# Mutating an antibody Fv against an XRE family regulator

An arginine at the end of a helix marks the binding site on the target, an XRE family transcriptional regulator from Alphaproteobacteria. Its long side chain offers both a surface for packing and a charged tip for hydrogen bonding.

Target sequence: MDLRRTFAANVVKLRAERGISQEELAHLAEINRSYLSDLETGKTYVGLEIMGKIADVLGVEGADLLKKIKPSPKRK

Starting Fv: VH: QVQLVQSGAEVKKPGASVKVSCKASGYTFISYPMHWVRQAPGQGLEWMGRIIIRIGATKYAPRLQDRVTMTRDTSTSTVYMELSSLRSEDTAVYYCARFSHGTPDYWGQGTTVTVSS VL: DVVMTQSPLSLPVTLGQPASISCKSSQSLLDDDGITQLNWFQQRPGQSPRRLIYWASNRDSGVPDRFSGSGSGTDFTLKISRVEAEDVGVYYCMQNVKSPHTFGQGTRLEIK

Structure prediction before any mutation:
């Protein structure tokens, strides 16, 4: 189980679905943009506090970011 | 099914305020930002702003930022848009819209606001 | 603000013939994720807008395949391969790369 890769994929997918840019997510989660970029490419580790801030912006629970990638909502 | 149902038409005098509601159903309300777009009679579309529901964070079009306020009530799955200091050029149909892929995929039915002197 | 310029603003078309609508942006619509944030909407008379195309070329669910989007950078095109009576309405492009998000002026498609 590769939780770092799963987290990275979920963040990219969920923010794209919500129309939230990497820059905007970093701002709202109060983290450095280059740090978020490293998280999204699997280059670094995320702590629980930062994971919670990201989940709040994306409107999901922190645990949802560690689950298998879910199918996208229907396009409409 | 995603539905966005807006409050009814309003007639206002210049200088008043209007508050339009948008009730969402058929999806996880807190997971998607809600946007507002307006359309003056016979004219094009103007983006007004958006609210990120779970955290309440807003971003407004600069032309409107001094007069627009967007709020939400997660208990009723409802977003509100309030526009103050109304002018005749604010006469328009106001739409709420949910975004996916960065653009509106579901639109409310529209709320006509008429500002007459 | 990113300025979105559509042409033509009025487009009379014979039923069954193709139609083409141009949208030009004042700056590139390619975002940091490599996604082109250009979208097309249709507004039939008396109705709310309806999304047709997102990310320049992706047709939304339920949109007939006679609609297609293309383009990159600052130049974009919406094409209707064979215009039908139900296609009457106003078409808007929209960018979502910079805030405030902005729309073109609209192109009114009519059957002549």

Numbering is sequential along each chain and follows no antibody scheme. All structures and rankings here come from computation, not measurement.

The arginine, target Arg18, meets VH Ser31 and Pro33. Elsewhere, basic VH residues pair with target Glu24, Asp56 and Glu61, and VL aspartates with target Arg15 and Arg33. Each variant is made from, and compared with, the best design so far, called the template.

## VH G102K

VH G102K is expected to be a weaker binder. The glycine grazes target Ala16 and Gly19, whereas lysine finds no steady partner. The pose shifts, separating VH Arg54 from target Gly59 and breaking the backbone hydrogen bond between VH His101 and target Glu17. There is probably little room for a side chain, and glycine stays.

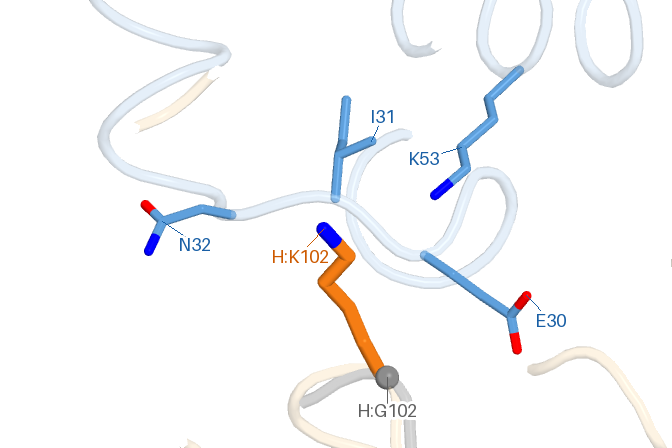
VH G102K near target Glu30, Ile31, Asn32 and Lys53, with the old binder laid onto the new pose (old side chain gray, new orange, target blue). Only one of the repeated predictions is pictured each time, with dashes for its possible hydrogen bonds; only those that persist from model to model count as bonds in the text.

## VH R54K

With VH R54K, the modelled interface improves. Lysine preserves the packing against target Asp56 and Gly59, the salt bridge to Asp56 and the hydrogen bond to the Val60 backbone, giving up the bridge to Glu61. Its smaller charged tip may fit more comfortably. This variant becomes the template.

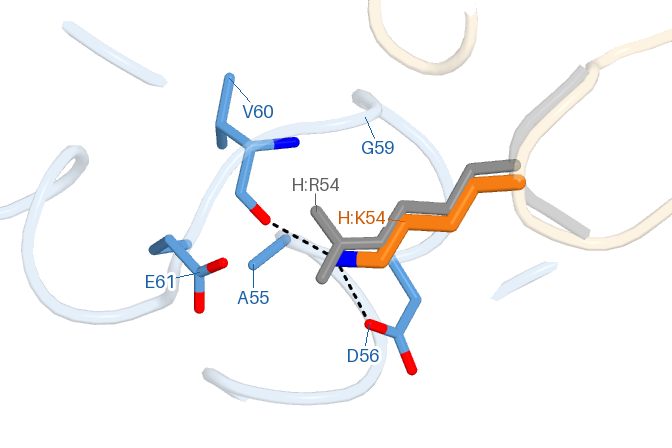
VH R54K beside target Ala55, Asp56, Gly59, Val60 and Glu61.

## VH I30T/P33D/H101T

VH I30T/P33D/H101T brings a large predicted loss and is dropped. In the template, VH Ile30 brushes target Gly59, VH Pro33 rests on target Arg18, and VH His101 bonds backbone to backbone with target Glu17. The variant cannot be placed reliably, and no mutation can be singled out.

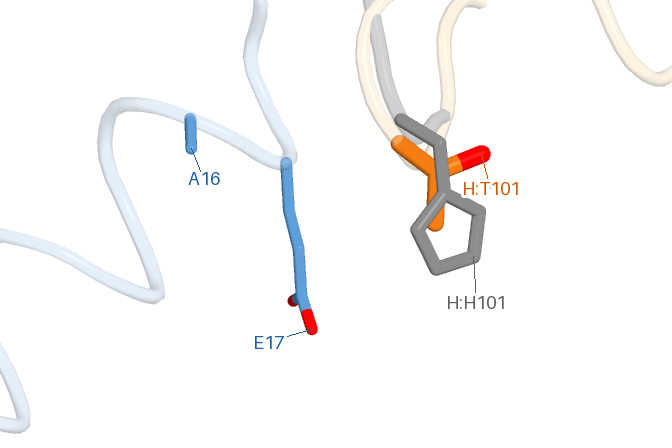
VH H101T laid onto the template's pose, near target Ala16 and Glu17.

## VH I55Q

VH I55Q ranks lower. Isoleucine lies against target Leu28, Asp56 and Val57; glutamine retains the last two but trades packing on Leu28 for a hydrogen bond to its backbone. A polar amide seems less suited to this largely hydrophobic patch, and isoleucine remains.

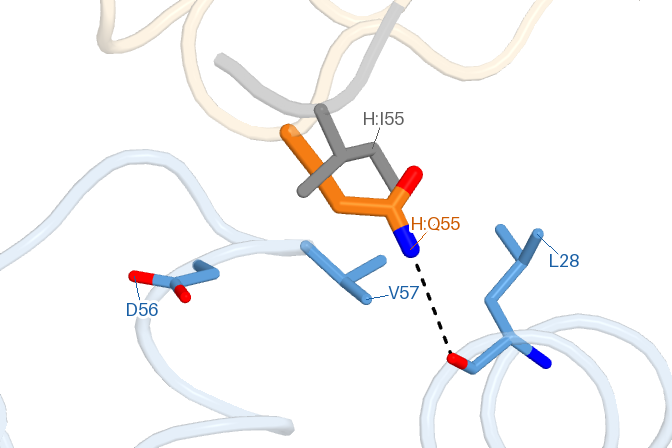
VH I55Q with target Leu28, Asp56 and Val57.

## VL D33E

VL D33E comes out behind in the prediction and is set aside. Both acids form a salt bridge with target Arg15 and sit near the like charge of target Glu40. The unchanged contacts do not explain the loss, though the extra methylene may position the charge less well.

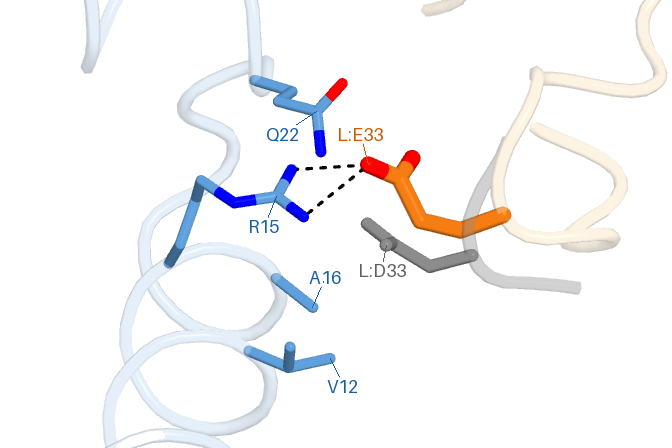
VL D33E near target Val12, Arg15, Ala16 and Gln22.

## VL N58P

VL N58P leaves the ranking essentially unchanged. Asparagine only skims target Lys74 and Arg75, and proline makes no lasting contact, so little seems to be at stake at this edge. The template stands.

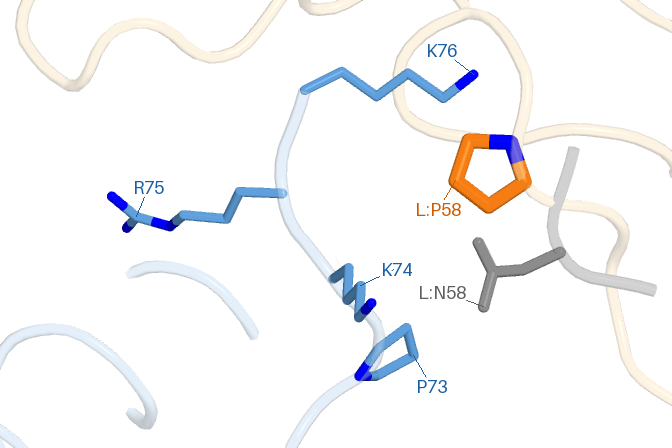
VL N58P alongside target Pro73, Lys74, Arg75 and Lys76.

## VL W55I

VL W55I ranks about level with the template and is not adopted. Tryptophan leans on target Arg75, a contact that isoleucine loses. Aromatic rings often pair well with arginine, but this pairing apparently contributes little.

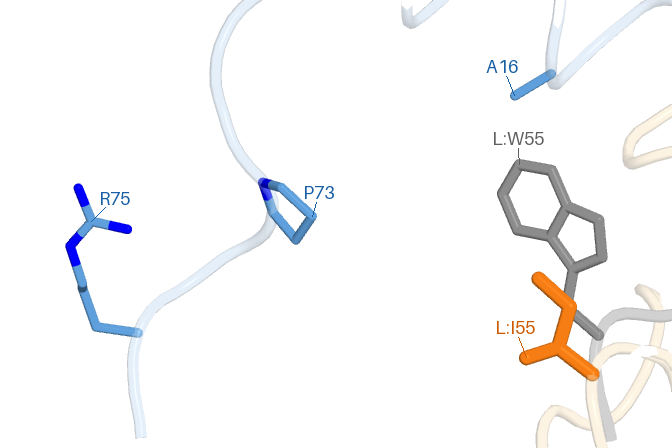
VL W55I with target Ala16, Pro73 and Arg75.

## VL D32Q

For VL D32Q, the prediction hardly moves. The salt bridge to target Arg33 becomes a hydrogen bond, and glutamine adds packing against target Gln22, which may offset the lost charge pairing. The template keeps aspartate.

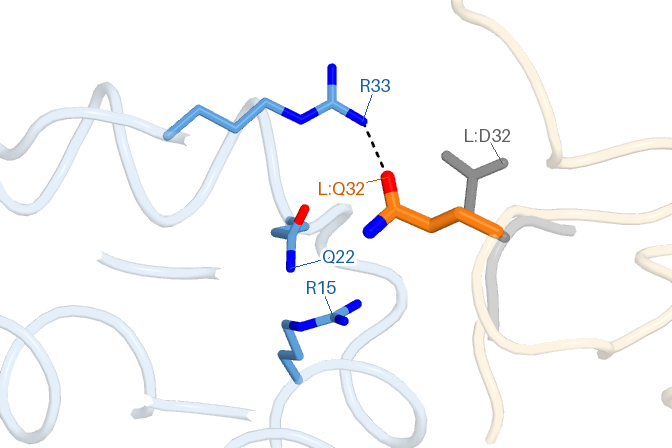
VL D32Q among target Arg15, Gln22 and Arg33.

## VH I55G

VH I55G is expected to be a much weaker binder and is discarded. Glycine removes the side chain that covers target Leu28, Asp56 and Val57, and no reliable pose emerges. Together with the glutamine variant, this suggests a need for hydrophobic bulk, although added loop flexibility could also matter.

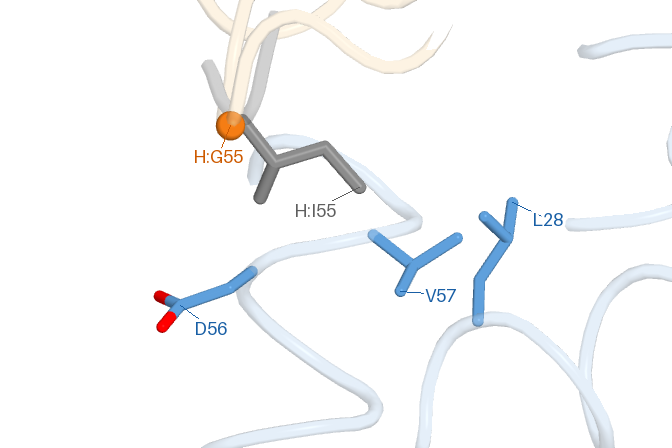
VH I55G laid onto the template's pose, beside target Leu28, Asp56 and Val57.

## VH I55V / VL D33E/A56L

When VH I55V joins VL D33E/A56L, the modelled interface deteriorates sharply. Valine retains target Asp56 but loses Leu28 and Val57, although VH Ala57 now reaches target Leu28. VL Glu33 keeps the aspartate's contacts, and VL position 56 has no steady partner with either residue. Reduced packing may compound the loss seen with VL D33E alone, but the shares cannot be separated. None is kept.

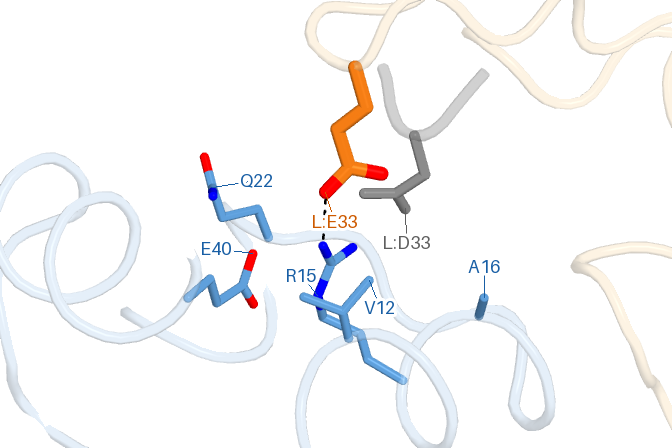
VL D33E with target Val12, Arg15, Ala16, Gln22 and Glu40.

## VH D105G

VH D105G brings a large predicted gain. Neither residue holds a contact with the target, so the effect appears indirect. VH Tyr32 gains packing on target Arg18, VH Pro33 reaches target Ile20, and the VH His101 backbone gains a hydrogen bond to target Glu17, while VH Ile55 leaves target Leu28. Removing the charge or freeing the backbone may let CDR-H3 settle differently. This is the new template.

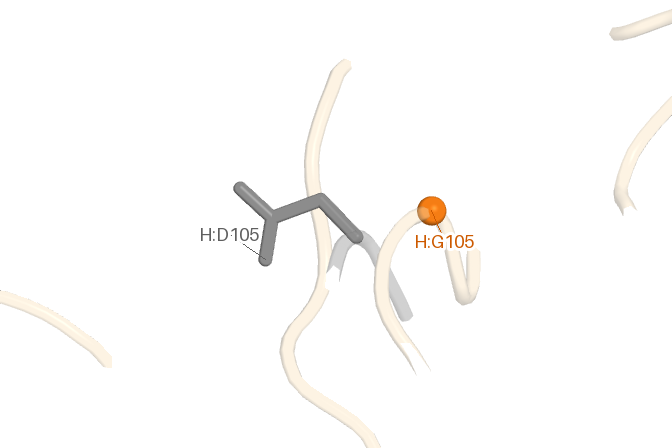
VH D105G, with no target residue close enough to draw.

## VL D60S

VL D60S makes no appreciable difference to the prediction. Neither aspartate nor serine engages the target steadily from this CDR-L2 position, and the template is unchanged.

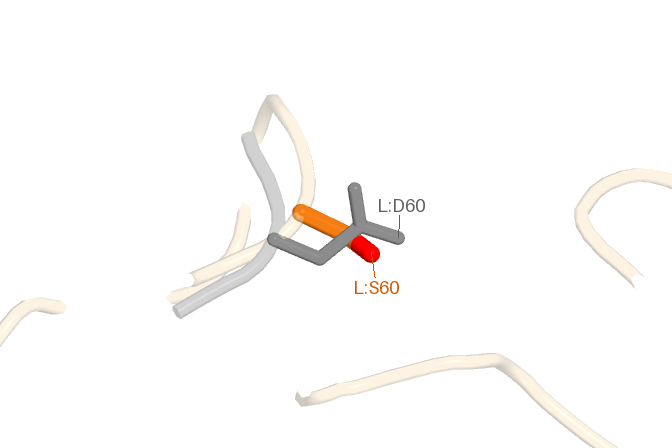
VL D60S, with no target residue within drawing range.

## VH I30V

VH I30V is expected to bind about as well as the template. Valine is one carbon smaller but makes the same glancing contact with target Gly59. It is not carried forward.

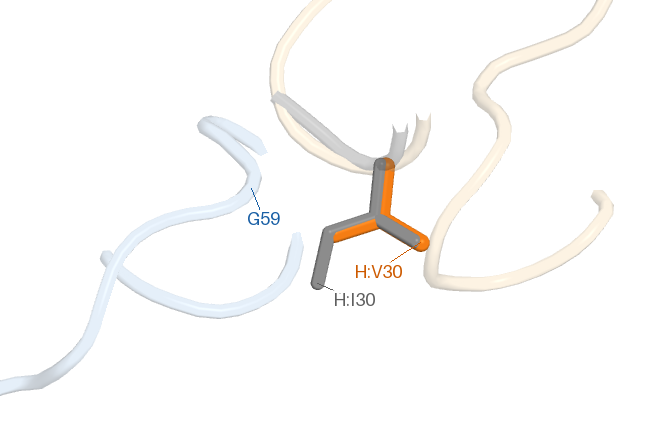
VH I30V next to target Gly59.

## VH I30T

VH I30T ranks roughly even, so isoleucine stays. The polar threonine also just brushes target Gly59. This tolerance suggests that the earlier VH I30T/P33D/H101T loss owes more to the other two mutations, though the template has since changed.

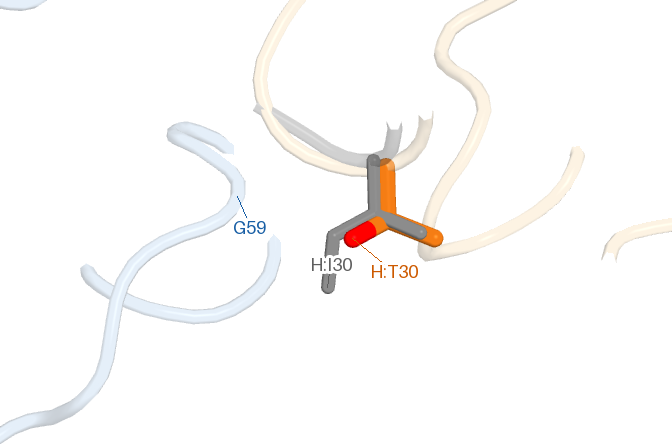
VH I30T next to target Gly59.

## VH F99T/T103S / VL D60S

VH F99T/T103S with VL D60S comes out ahead in the prediction. VH Thr99 packs against target Arg18 as phenylalanine does, while the other two positions remain without steady contacts. VH Ile55 and Ala57 pick up target Leu28, VL Tyr54 meets target Pro73, and VH Pro33 loses target Ile20. Since VL D60S alone is neutral, the CDR-H3 pair is the likelier cause, but neither member is isolated. All three enter the template.

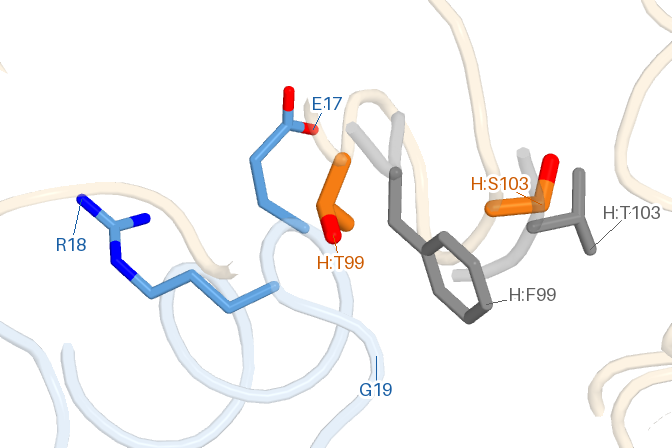
VH F99T/T103S with target Glu17, Arg18 and Gly19.

## VH P33W/I52V/G102Q

VH P33W/I52V/G102Q ranks far lower and is rejected. In the template, VH Pro33 sits on target Arg18, VH Ile52 covers target Ile20 and Val57, and VH Gly102 bonds backbone to backbone with target Ala16 and Glu17. The variant has no dependable pose. Crowding by tryptophan or glutamine is plausible, as is poorer packing by valine.

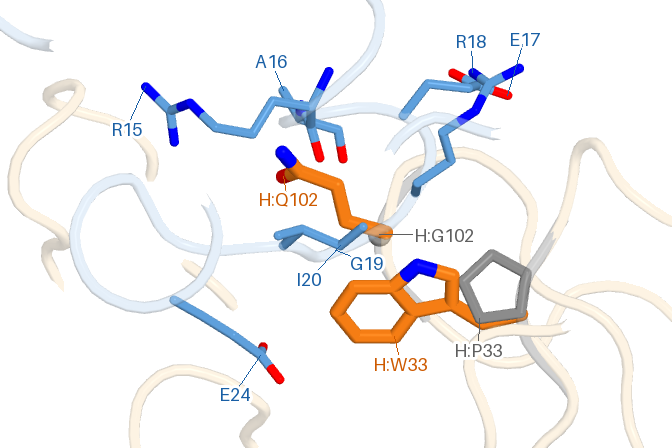
VH P33W/G102Q laid onto the template's pose, near target Arg15 through Ile20 and Glu24.

## VL S57G

VL S57G yields neither a predicted gain nor a loss. Glycine gives up the serine's faint, apparently dispensable contact with target Lys76. The template keeps serine.

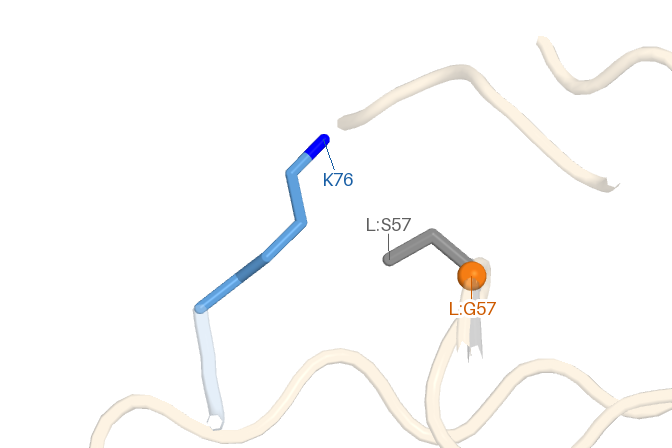
VL S57G near target Lys76.

## VH R54K/F99T/T103S/D105G / VL D60S

The best design combines VH R54K/F99T/T103S/D105G with VL D60S. It ranks far above the start, and its interface is predicted with confidence.

Final Fv: VH: QVQLVQSGAEVKKPGASVKVSCKASGYTFISYPMHWVRQAPGQGLEWMGRIIIKIGATKYAPRLQDRVTMTRDTSTSTVYMELSSLRSEDTAVYYCARTSHGSPGYWGQGTTVTVSS VL: DVVMTQSPLSLPVTLGQPASISCKSSQSLLDDDGITQLNWFQQRPGQSPRRLIYWASNRSSGVPDRFSGSGSGTDFTLKISRVEAEDVGVYYCMQNVKSPHTFGQGTRLEIK

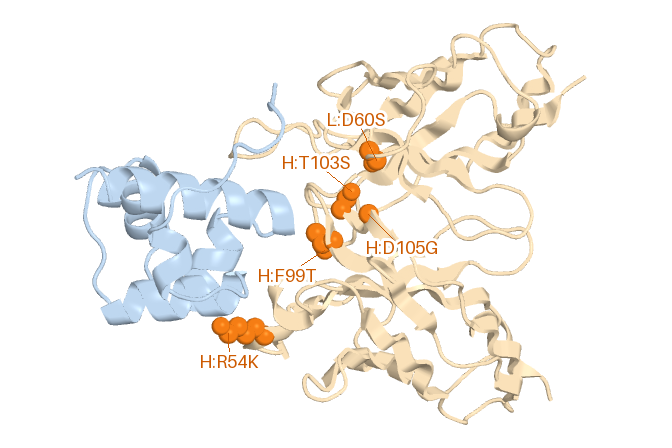
The final complex, with the target pale blue, the binder pale orange and side chains that differ from the start as orange spheres.

## What the target wants from a binder

The predictions favor a close-fitting VH surface supported by complementary charges. VH Ile52, Ile55 and Ala57 supply hydrophobic packing for target Ile20, Leu28 and Val57. Compact residues, VH Ser31, Pro33 and Thr99, meet target Arg18, while the backbone of VH His101 and Gly102 pairs with that of target Ala16 and Glu17. Glycine is strongly favored over aspartate at VH 105, probably through loop shape.

VH Arg50 and Lys59 offer positive charge to target Glu24, and lysine is preferred to arginine at VH 54, opposite target Asp56. Target Arg15 is better served by aspartate than glutamate at VL 33, whereas target Arg33 accepts aspartate or glutamine at VL 32. VH 30 and the CDR-L2 positions mutated singly are tolerant.

The changes to avoid, by these predictions, are shrinking VH Ile55 or making it polar, lengthening VL Asp33 and adding a long side chain at VH Gly102. Replacing VH Pro33 with a bulky or acidic residue is also suspect, though that evidence comes only from combined mutations.